Fitting a minibinder to a Flavobacterium DUF4251 domain

How can a small protein grip a surface that mixes greasy patches, charges and exposed backbone? This site on a DUF4251 domain-containing protein from Flavobacterium has all three, and any polar group that a binder covers needs a partner to replace the water it loses. The starting design has 86 residues and approaches with a four-stranded sheet. Every structure and outcome here is a model's prediction, untested by experiment.

Target sequence: MNTLLKKHVVLLLLLVTGFSYAQEKTKKELKNDQKIAQQKKIESLLATQKFQFVANRAFPMGYRSIDLTTNPNFISFSPEMIVSEMPFFGRATGSLPYGGGEGGLKFEGVPDIYTIEKTKKGHELKANVKGKNDSYKILLTIFNDGGGSLVITSNNRASISYTGLVSEKK

Starting binder: MKITLKEALEILEELMKEEYGIYNGISDGGEMLVLQFYKDKDEYKADIYLRKDGKEVFKEISAKTKKELKEKFKEAIKELKKELNQ

Predicted structure:
């Protein structure tokens, strides 16, 4: 009687411990699968060569960084057209366009250079765009989780960096 | 591998050689750091952005001296990495 009960209790304990170990492995495998799936989503998106970047923060030269989560902004990418409506903060040289909306990095054009290269740690997009009032050199570093870092340099403005997300073009 | 506290401090010290600097990089383990340093008249300031696996954290620090800023930076990095791994 007691011996048979002890055997069932030991078997139950073994099943519970085995279930707990299997559950821990499943959580780790699920997390890794999500990372791989996200990387594949990003790679598929970049293969279309059509996507956008939306910044959540700007890093102006010589200034405190600025939270952009409540400020609508984007830069859209394609080999046929790049369109920027990014905010600008910092020093400017030369003449700037008249008007409040032209205080930002608002430009569009067919890129002279448009390359997306895979790197050890993600992807790099490089593009050159001649706009109405300036020429823009664009470097977008794209990480496997969909995050990105954008640097825009131009002739008439201090360089500026942004952090944000890469997503489907809207 | 993650960006270590030692590596982050070395980056900050390199940036502090000028009145402004920005670092943007990612570790072999996929942890992204954007670190901006600037001097504003009477204060030294740093903006710290970390990202990994879809999570991002941010902190601003300031101090009257570079030594004090480095001490605040050590604490900020610890706090942000703890938050990032939650």
């Amino acid at each position: 009687m007691n011996t048979l009960l002890k055997k069932h209790v030991v078997l139950l304990l073994l099943l519970v411990t085995g279930f707990s170990y299997a559950q821990e492995k499943t959580k780790k495998e699920l997390k890794n699968d999500q990372k791989i799936a996200q990387q594949k989503k990003i790679e598929s998106l970049l293969a279309t060569q059509k996507f956008q970047f939306v910044a959540n923060r700007a890093f102006p030269m010589g200034y405190r960084s600025i939270d952009l989560t409540t400020n609508p902004n984007f830069i859209s990418f394609s080999p046929e057209m790049i369109v920027s409506e990014m905010p600008f903060f910092g020093r400017a040289t030369g003449s700037l366009p008249y008007g409040g909306g032209e205080g930002g990095l608002k430009f569009e054009g067919v890129p002279d250079i448009y390359t997306i290269e895979k790197t050890k740690k993600g992807h790099e997009l490089k593009a050159n765009v001649k706009g109405k009032n300036d020429s823009y050199k664009i470097l977008l570093t794209i990480f496997n989780d969909g995050g990105g870092s954008l640097v825009i340099t131009s002739n008439n403005r201090a360089s500026i960096s942004y952090t944000g997300l890469v997503s489907e073009k809207k | 591998m993650k960006i270590t506290l030692k590596e982050a401090l070395e980056i900050l010290e390199e940036l502090m050689k000028e009145e402004y600097g920005i670092y943007n990089g990612i570790s072999d383990g996929g942890e992204m750091l954007v670190l901006q340093f600037y001097k504003d008249k009477d204060e030294y300031k740093a903006d710290i952005y970390l990202r990994k696996d879809g999570k991002e954290v941010f902190k601003e620090i300031s101090a009257k001296t570079k030594k004090e800023l480095k001490e605040k930076f050590k604490e900020a990095i610890k706090e942000l990495k703890k938050e990032l791994n939650q």

Substitutions always belong to the binder, and each variant is built from and compared with the running best.

1. What happens on changing aspartate 53 to histidine and glutamate 56 to threonine? Result: predicted affinity is much lower. The original loop aspartate forms a salt bridge with target Lys35, and the glutamate, on strand 4, hydrogen-bonds to target Asn56. Removing both acids may cost these links, but the variant cannot be placed reliably.

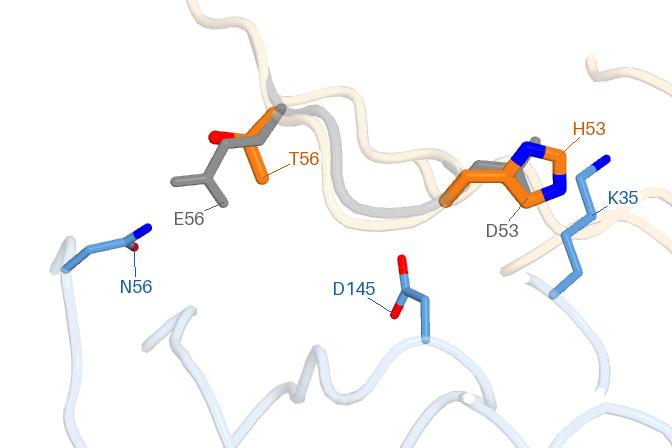
Histidine 53 and threonine 56, laid onto the earlier pose near target Lys35, Asn56 and Asp145, with old side chains gray, new ones orange and target residues blue. Each close-up shows one of several predicted models, with close polar atoms joined by dashes; the text goes by what most predictions agree on, which may be fewer bonds.

2. What about arginine 51 to isoleucine, aspartate 53 to glutamate and phenylalanine 58 to alanine? Result: the predicted effect is strongly negative. Isoleucine cannot reproduce the arginine's salt bridge from strand 3 to target Asp145, and alanine lacks the ring that lies against target Arg57. Either loss could matter, though no dependable pose emerges.

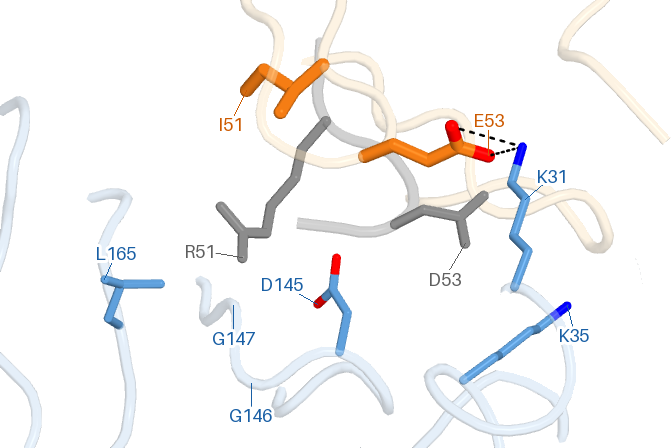
Isoleucine 51 and glutamate 53 near target Lys35, Asp145 and Gly147.

3. How does the binder respond to lysine 45 to proline and arginine 51 to glutamine? Result: the pair is expected to enhance affinity. Neither residue at 45 keeps a hold on the target. Glutamine gives up the salt bridge and only grazes the area around target Gly147. Elsewhere, links to target Lys35 and Asp145 disappear, while binder Asn24, Met32 and Tyr49 gain contacts with target Lys121, Thr163 and Asn56, respectively. The sheet may be settling better. This becomes the running best.

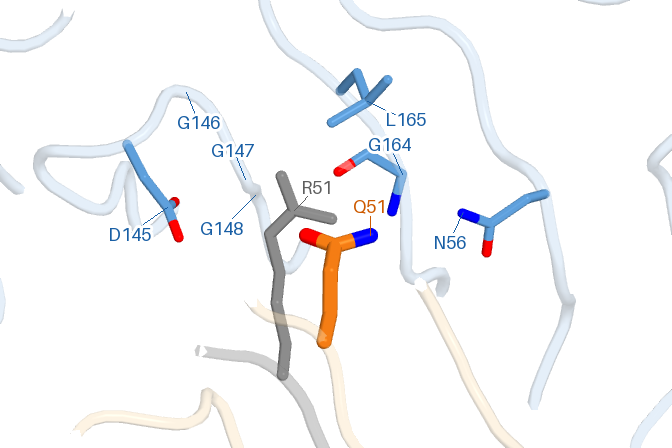
Glutamine 51 among target Asn56, Asp145, Gly147 and Leu165.

4. Does it help to change glutamine 36 to tyrosine, aspartate 47 to asparagine and aspartate 53 to asparagine? Result: predicted affinity falls steeply. Before the change, these positions hydrogen-bond to target Tyr63, Ser65 and Asp145, respectively. All the replacements can also form hydrogen bonds, and without a trustworthy pose the drop is unexplained.

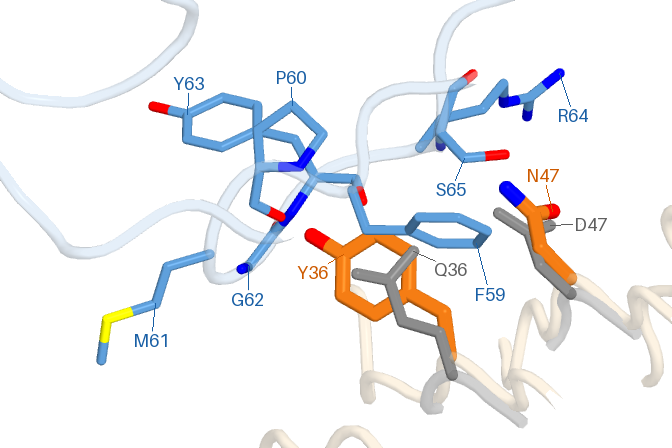
Tyrosine 36 and asparagine 47, laid onto the earlier pose near target Phe59, Tyr63 and Ser65.

5. What follows from tyrosine 20 to isoleucine, glutamine 36 to asparagine and glutamate 60 to tryptophan? Result: the set is expected to reduce affinity sharply. Isoleucine still meets target Met61 and Gly62. The shorter asparagine, on strand 2, bonds to the target backbone but loses contact with target Phe59. Tryptophan touches target Arg64 without the glutamate's salt bridge. Both losses are plausible causes.

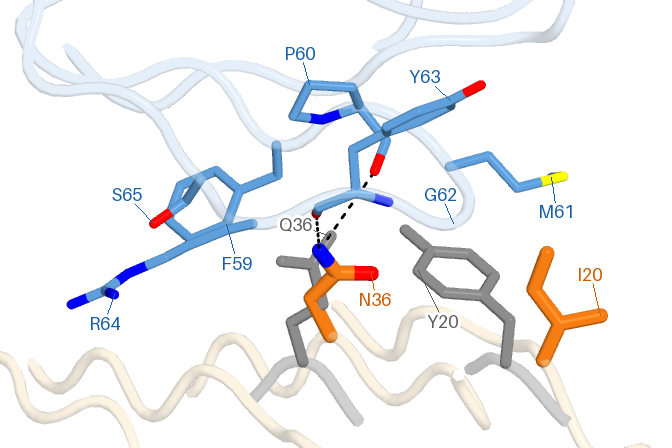
Asparagine 36 and isoleucine 20 beside target Phe59 through Ser65.

6. Suppose we change isoleucine 26 to glutamate and aspartate 47 to asparagine? Result: the predicted effect is large and negative. The isoleucine, on strand 1, rests against target Lys121 and Phe143, and the aspartate bonds to target Ser65. The variant's placement is too uncertain to show what becomes of either contact.

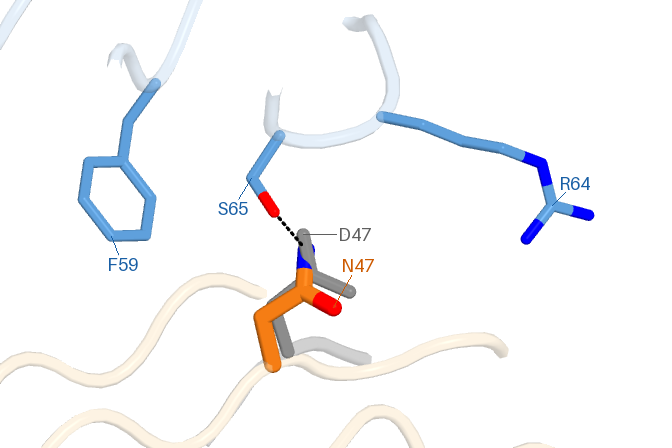
Asparagine 47 near target Phe59, Arg64 and Ser65.

7. Where do glutamine 36 to histidine, glutamate 56 to glycine and glutamate 60 to aspartate lead? Result: predicted affinity is far lower. Histidine keeps contact with target Phe59 and the nearby backbone, and aspartate keeps the salt bridge to target Arg64 with less packing. Glycine lets go of target Asn56, and as the binder shifts, its Tyr49 loses a hydrogen bond to that same residue. Leaving this amide unpartnered may be costly.

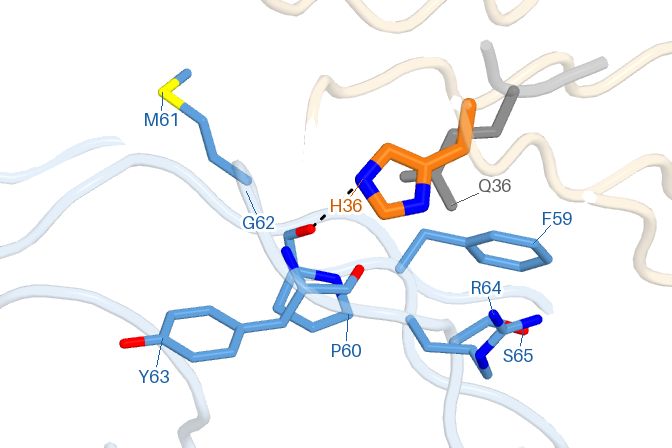
Histidine 36 near target Phe59, Pro60 and Tyr63.

8. What is the effect of tyrosine 49 to arginine with glutamate 60 to isoleucine? Result: they are expected to reduce affinity greatly. The tyrosine, on strand 3, bonds to target Asn56 and lies against target Arg57, Phe59 and Thr163. The substitutions add positive charge near target Arg57 and remove the acid paired with target Arg64. Repulsion is a reasonable guess, but no reliable pose supports it.

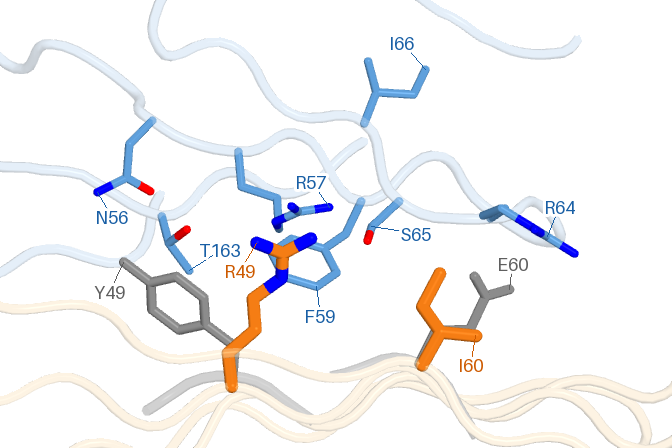
Arginine 49 and isoleucine 60, laid onto the earlier pose near target Asn56, Arg57 and Arg64.

9. How does the design fare with aspartate 28 to glutamate, glutamine 36 to tyrosine and aspartate 53 to asparagine? Result: predicted affinity is higher. Neither loop acid at 28 makes a lasting contact. Tyrosine keeps the contact with target Phe59 and extends the backbone bonding from target Tyr63 to Pro60 and Gly62. Asparagine retains a backbone hydrogen bond to target Asp145 without placing a like charge beside it, and binder Gln51 now bonds there too. Either change could help. All three carry forward, although two also appear in the unfavorable variant 4.

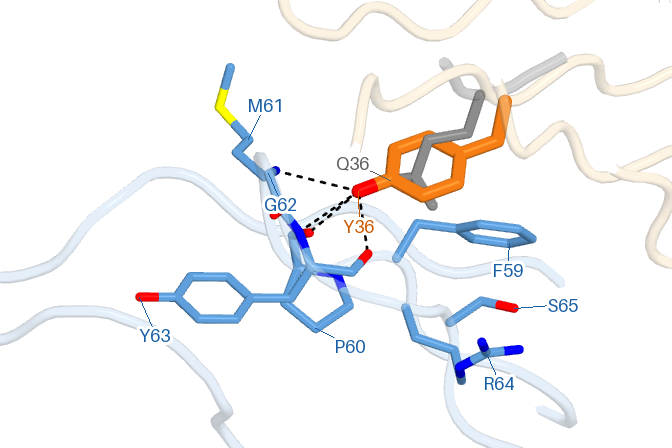
Tyrosine 36 beside target Phe59, Pro60, Gly62 and Tyr63.

10. What comes of lysine 17 to glutamate, proline 45 to phenylalanine and aspartate 47 to asparagine? Result: the predicted effect is heavily negative. Of the original residues, only the aspartate consistently touches the target, at Ser65. The variant finds no convincing pose, so contacts cannot identify the cause.

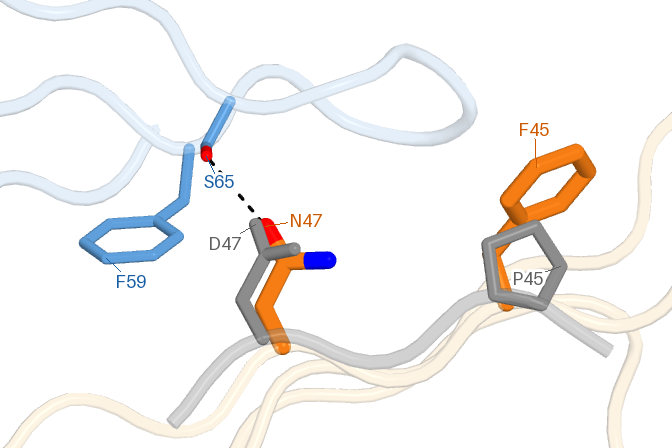
Asparagine 47 and phenylalanine 45 with target Phe59 and Ser65.

11. What if we change tyrosine 36 to phenylalanine, glutamine 51 to asparagine and glutamate 60 to glutamine? Result: predicted affinity drops a long way. The binder docks differently. Phenylalanine still touches target Phe59 but has no hydroxyl to offer the backbone, asparagine loses the bond to target Asp145, and glutamine loses the salt bridge to target Arg64. These polar links may together set the binder's position.

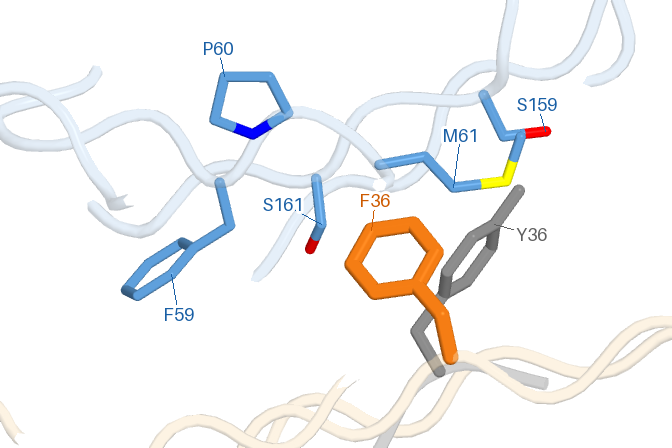
Phenylalanine 36 near target Phe59, Met61 and Ser159, with the old binder laid onto the new pose.

12. And lysine 17 to glutamate, glutamate 18 to lysine and aspartate 47 to asparagine? Result: this combination is expected to reduce affinity substantially. Position 17, in the first helix, and position 18, in the following loop, have no regular target partner beforehand, while 47 bonds to target Ser65. The new pose is uncertain and offers no explanation.

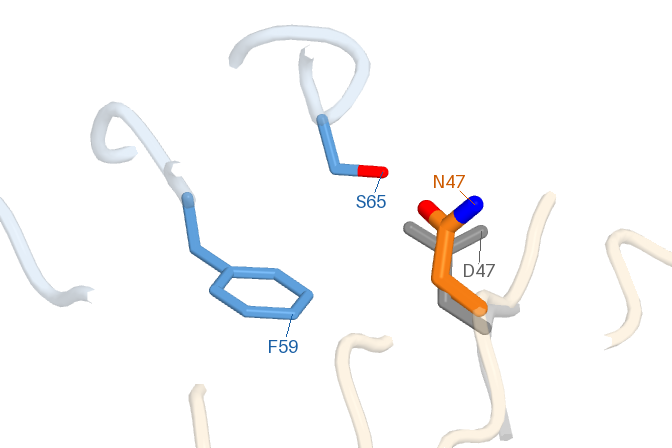
Asparagine 47, laid onto the earlier pose near target Phe59 and Ser65.

13. What do isoleucine 26 to glutamate, proline 45 to phenylalanine and aspartate 47 to asparagine do? Result: the predicted effect is positive. Glutamate only brushes target Lys121 and Phe143, phenylalanine stays clear of the target, and asparagine keeps the bond to target Ser65. Binder Met32 regains target Thr163, while binder Asn24 loses contacts. This hardly explains the gain. Each substitution also appears in an unfavorable variant, so context seems to matter. The trio joins the running best.

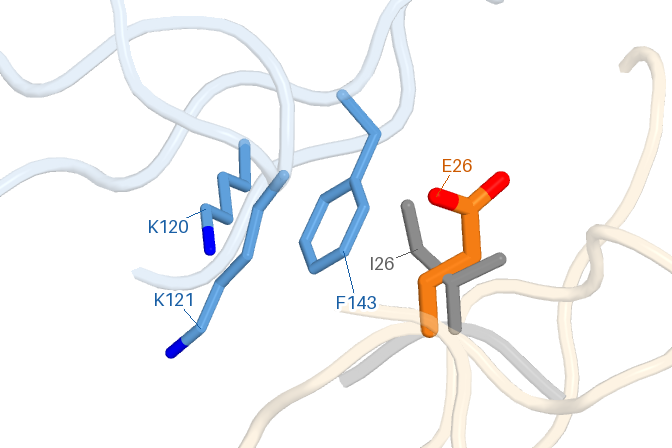
Glutamate 26 near target Lys120, Lys121 and Phe143.

14. How about tyrosine 20 to aspartate, isoleucine 22 to serine and glutamate 26 to tyrosine, all on strand 1? Result: predicted affinity is considerably lower. The new tyrosine meets target Phe143, but the binder takes another pose. Positions 20 and 22 no longer cover target Phe59, Met61 and Gly62, a patch that small polar side chains probably suit poorly.

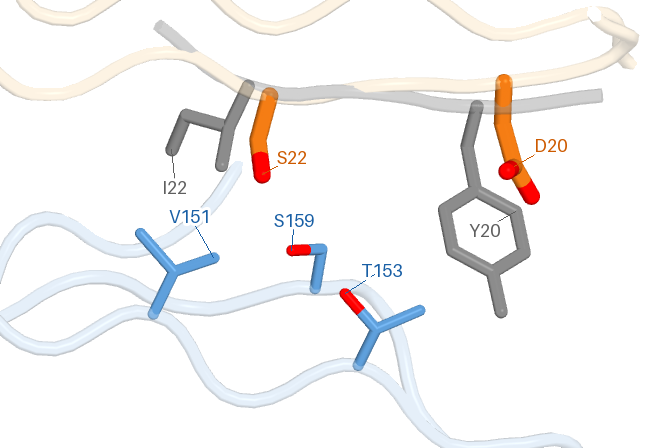
Serine 22 and aspartate 20 with target Val151, Thr153 and Ser159, the old binder laid onto the new pose.

15. What happens with isoleucine 22 to asparagine, tyrosine 38 to aspartate and lysine 52 to isoleucine? Result: the predicted effect is very negative, and the binder sits differently. Asparagine trades target Phe59 and Met61 for hydrogen bonds to target Ser149 and Ser161. Aspartate loses the tyrosine's contact with target Gly62, Tyr63 and Arg64, and position 52 loses a faint touch on target Asp145. The new bonds apparently cannot repay the lost packing.

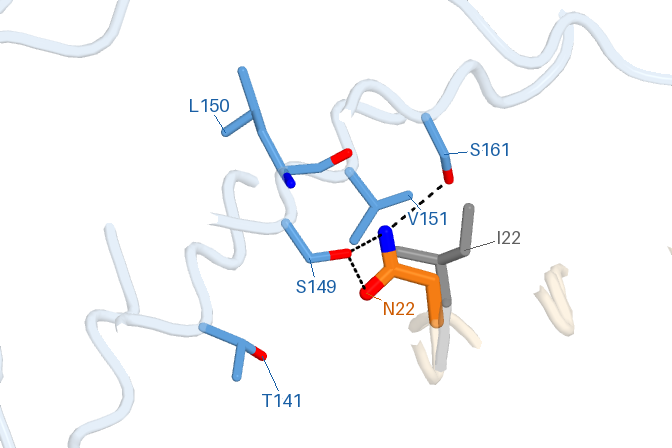
Asparagine 22 near target Ser149 and Ser161, with the old binder laid onto the new pose.

Variant 13 is the best overall, with a confidently modelled interface and much higher predicted affinity than the start.

Final binder: MKITLKEALEILEELMKEEYGIYNGESEGGEMLVLYFYKDKDEYFANIYLQKNGKEVFKEISAKTKKELKEKFKEAIKELKKELNQ

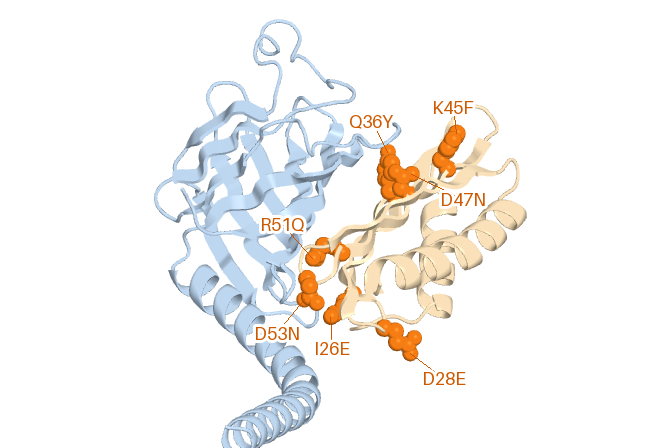
The final complex, with the target pale blue, the binder pale orange and side chains that differ from the start as orange spheres.

What does this target want? Since substitutions come in groups, each preference is an inference. The predictions favor covering target Phe59 through Arg64 with large hydrophobic or aromatic side chains: binder Tyr20, Ile22, Tyr36 and Tyr38, with Tyr36 also bonding to backbone. Binder Met32 and Val34 supply nonpolar contact around target Thr163, and binder Phe58 lies against target Arg57.

Around this core, they favor matched polar partners: binder Tyr49 and Glu56 for target Asn56, binder Glu60 for target Arg64, neutral binder Gln51 and Asn53 beside target Asp145, binder Asn24 for target Lys121, and a hydrogen-bonding side chain at 47 for target Ser65. They argue against small polar residues at 20, 22 and 38, against stripping away the partners of target Asn56 and Arg64, and against assuming that a substitution behaves the same in every background.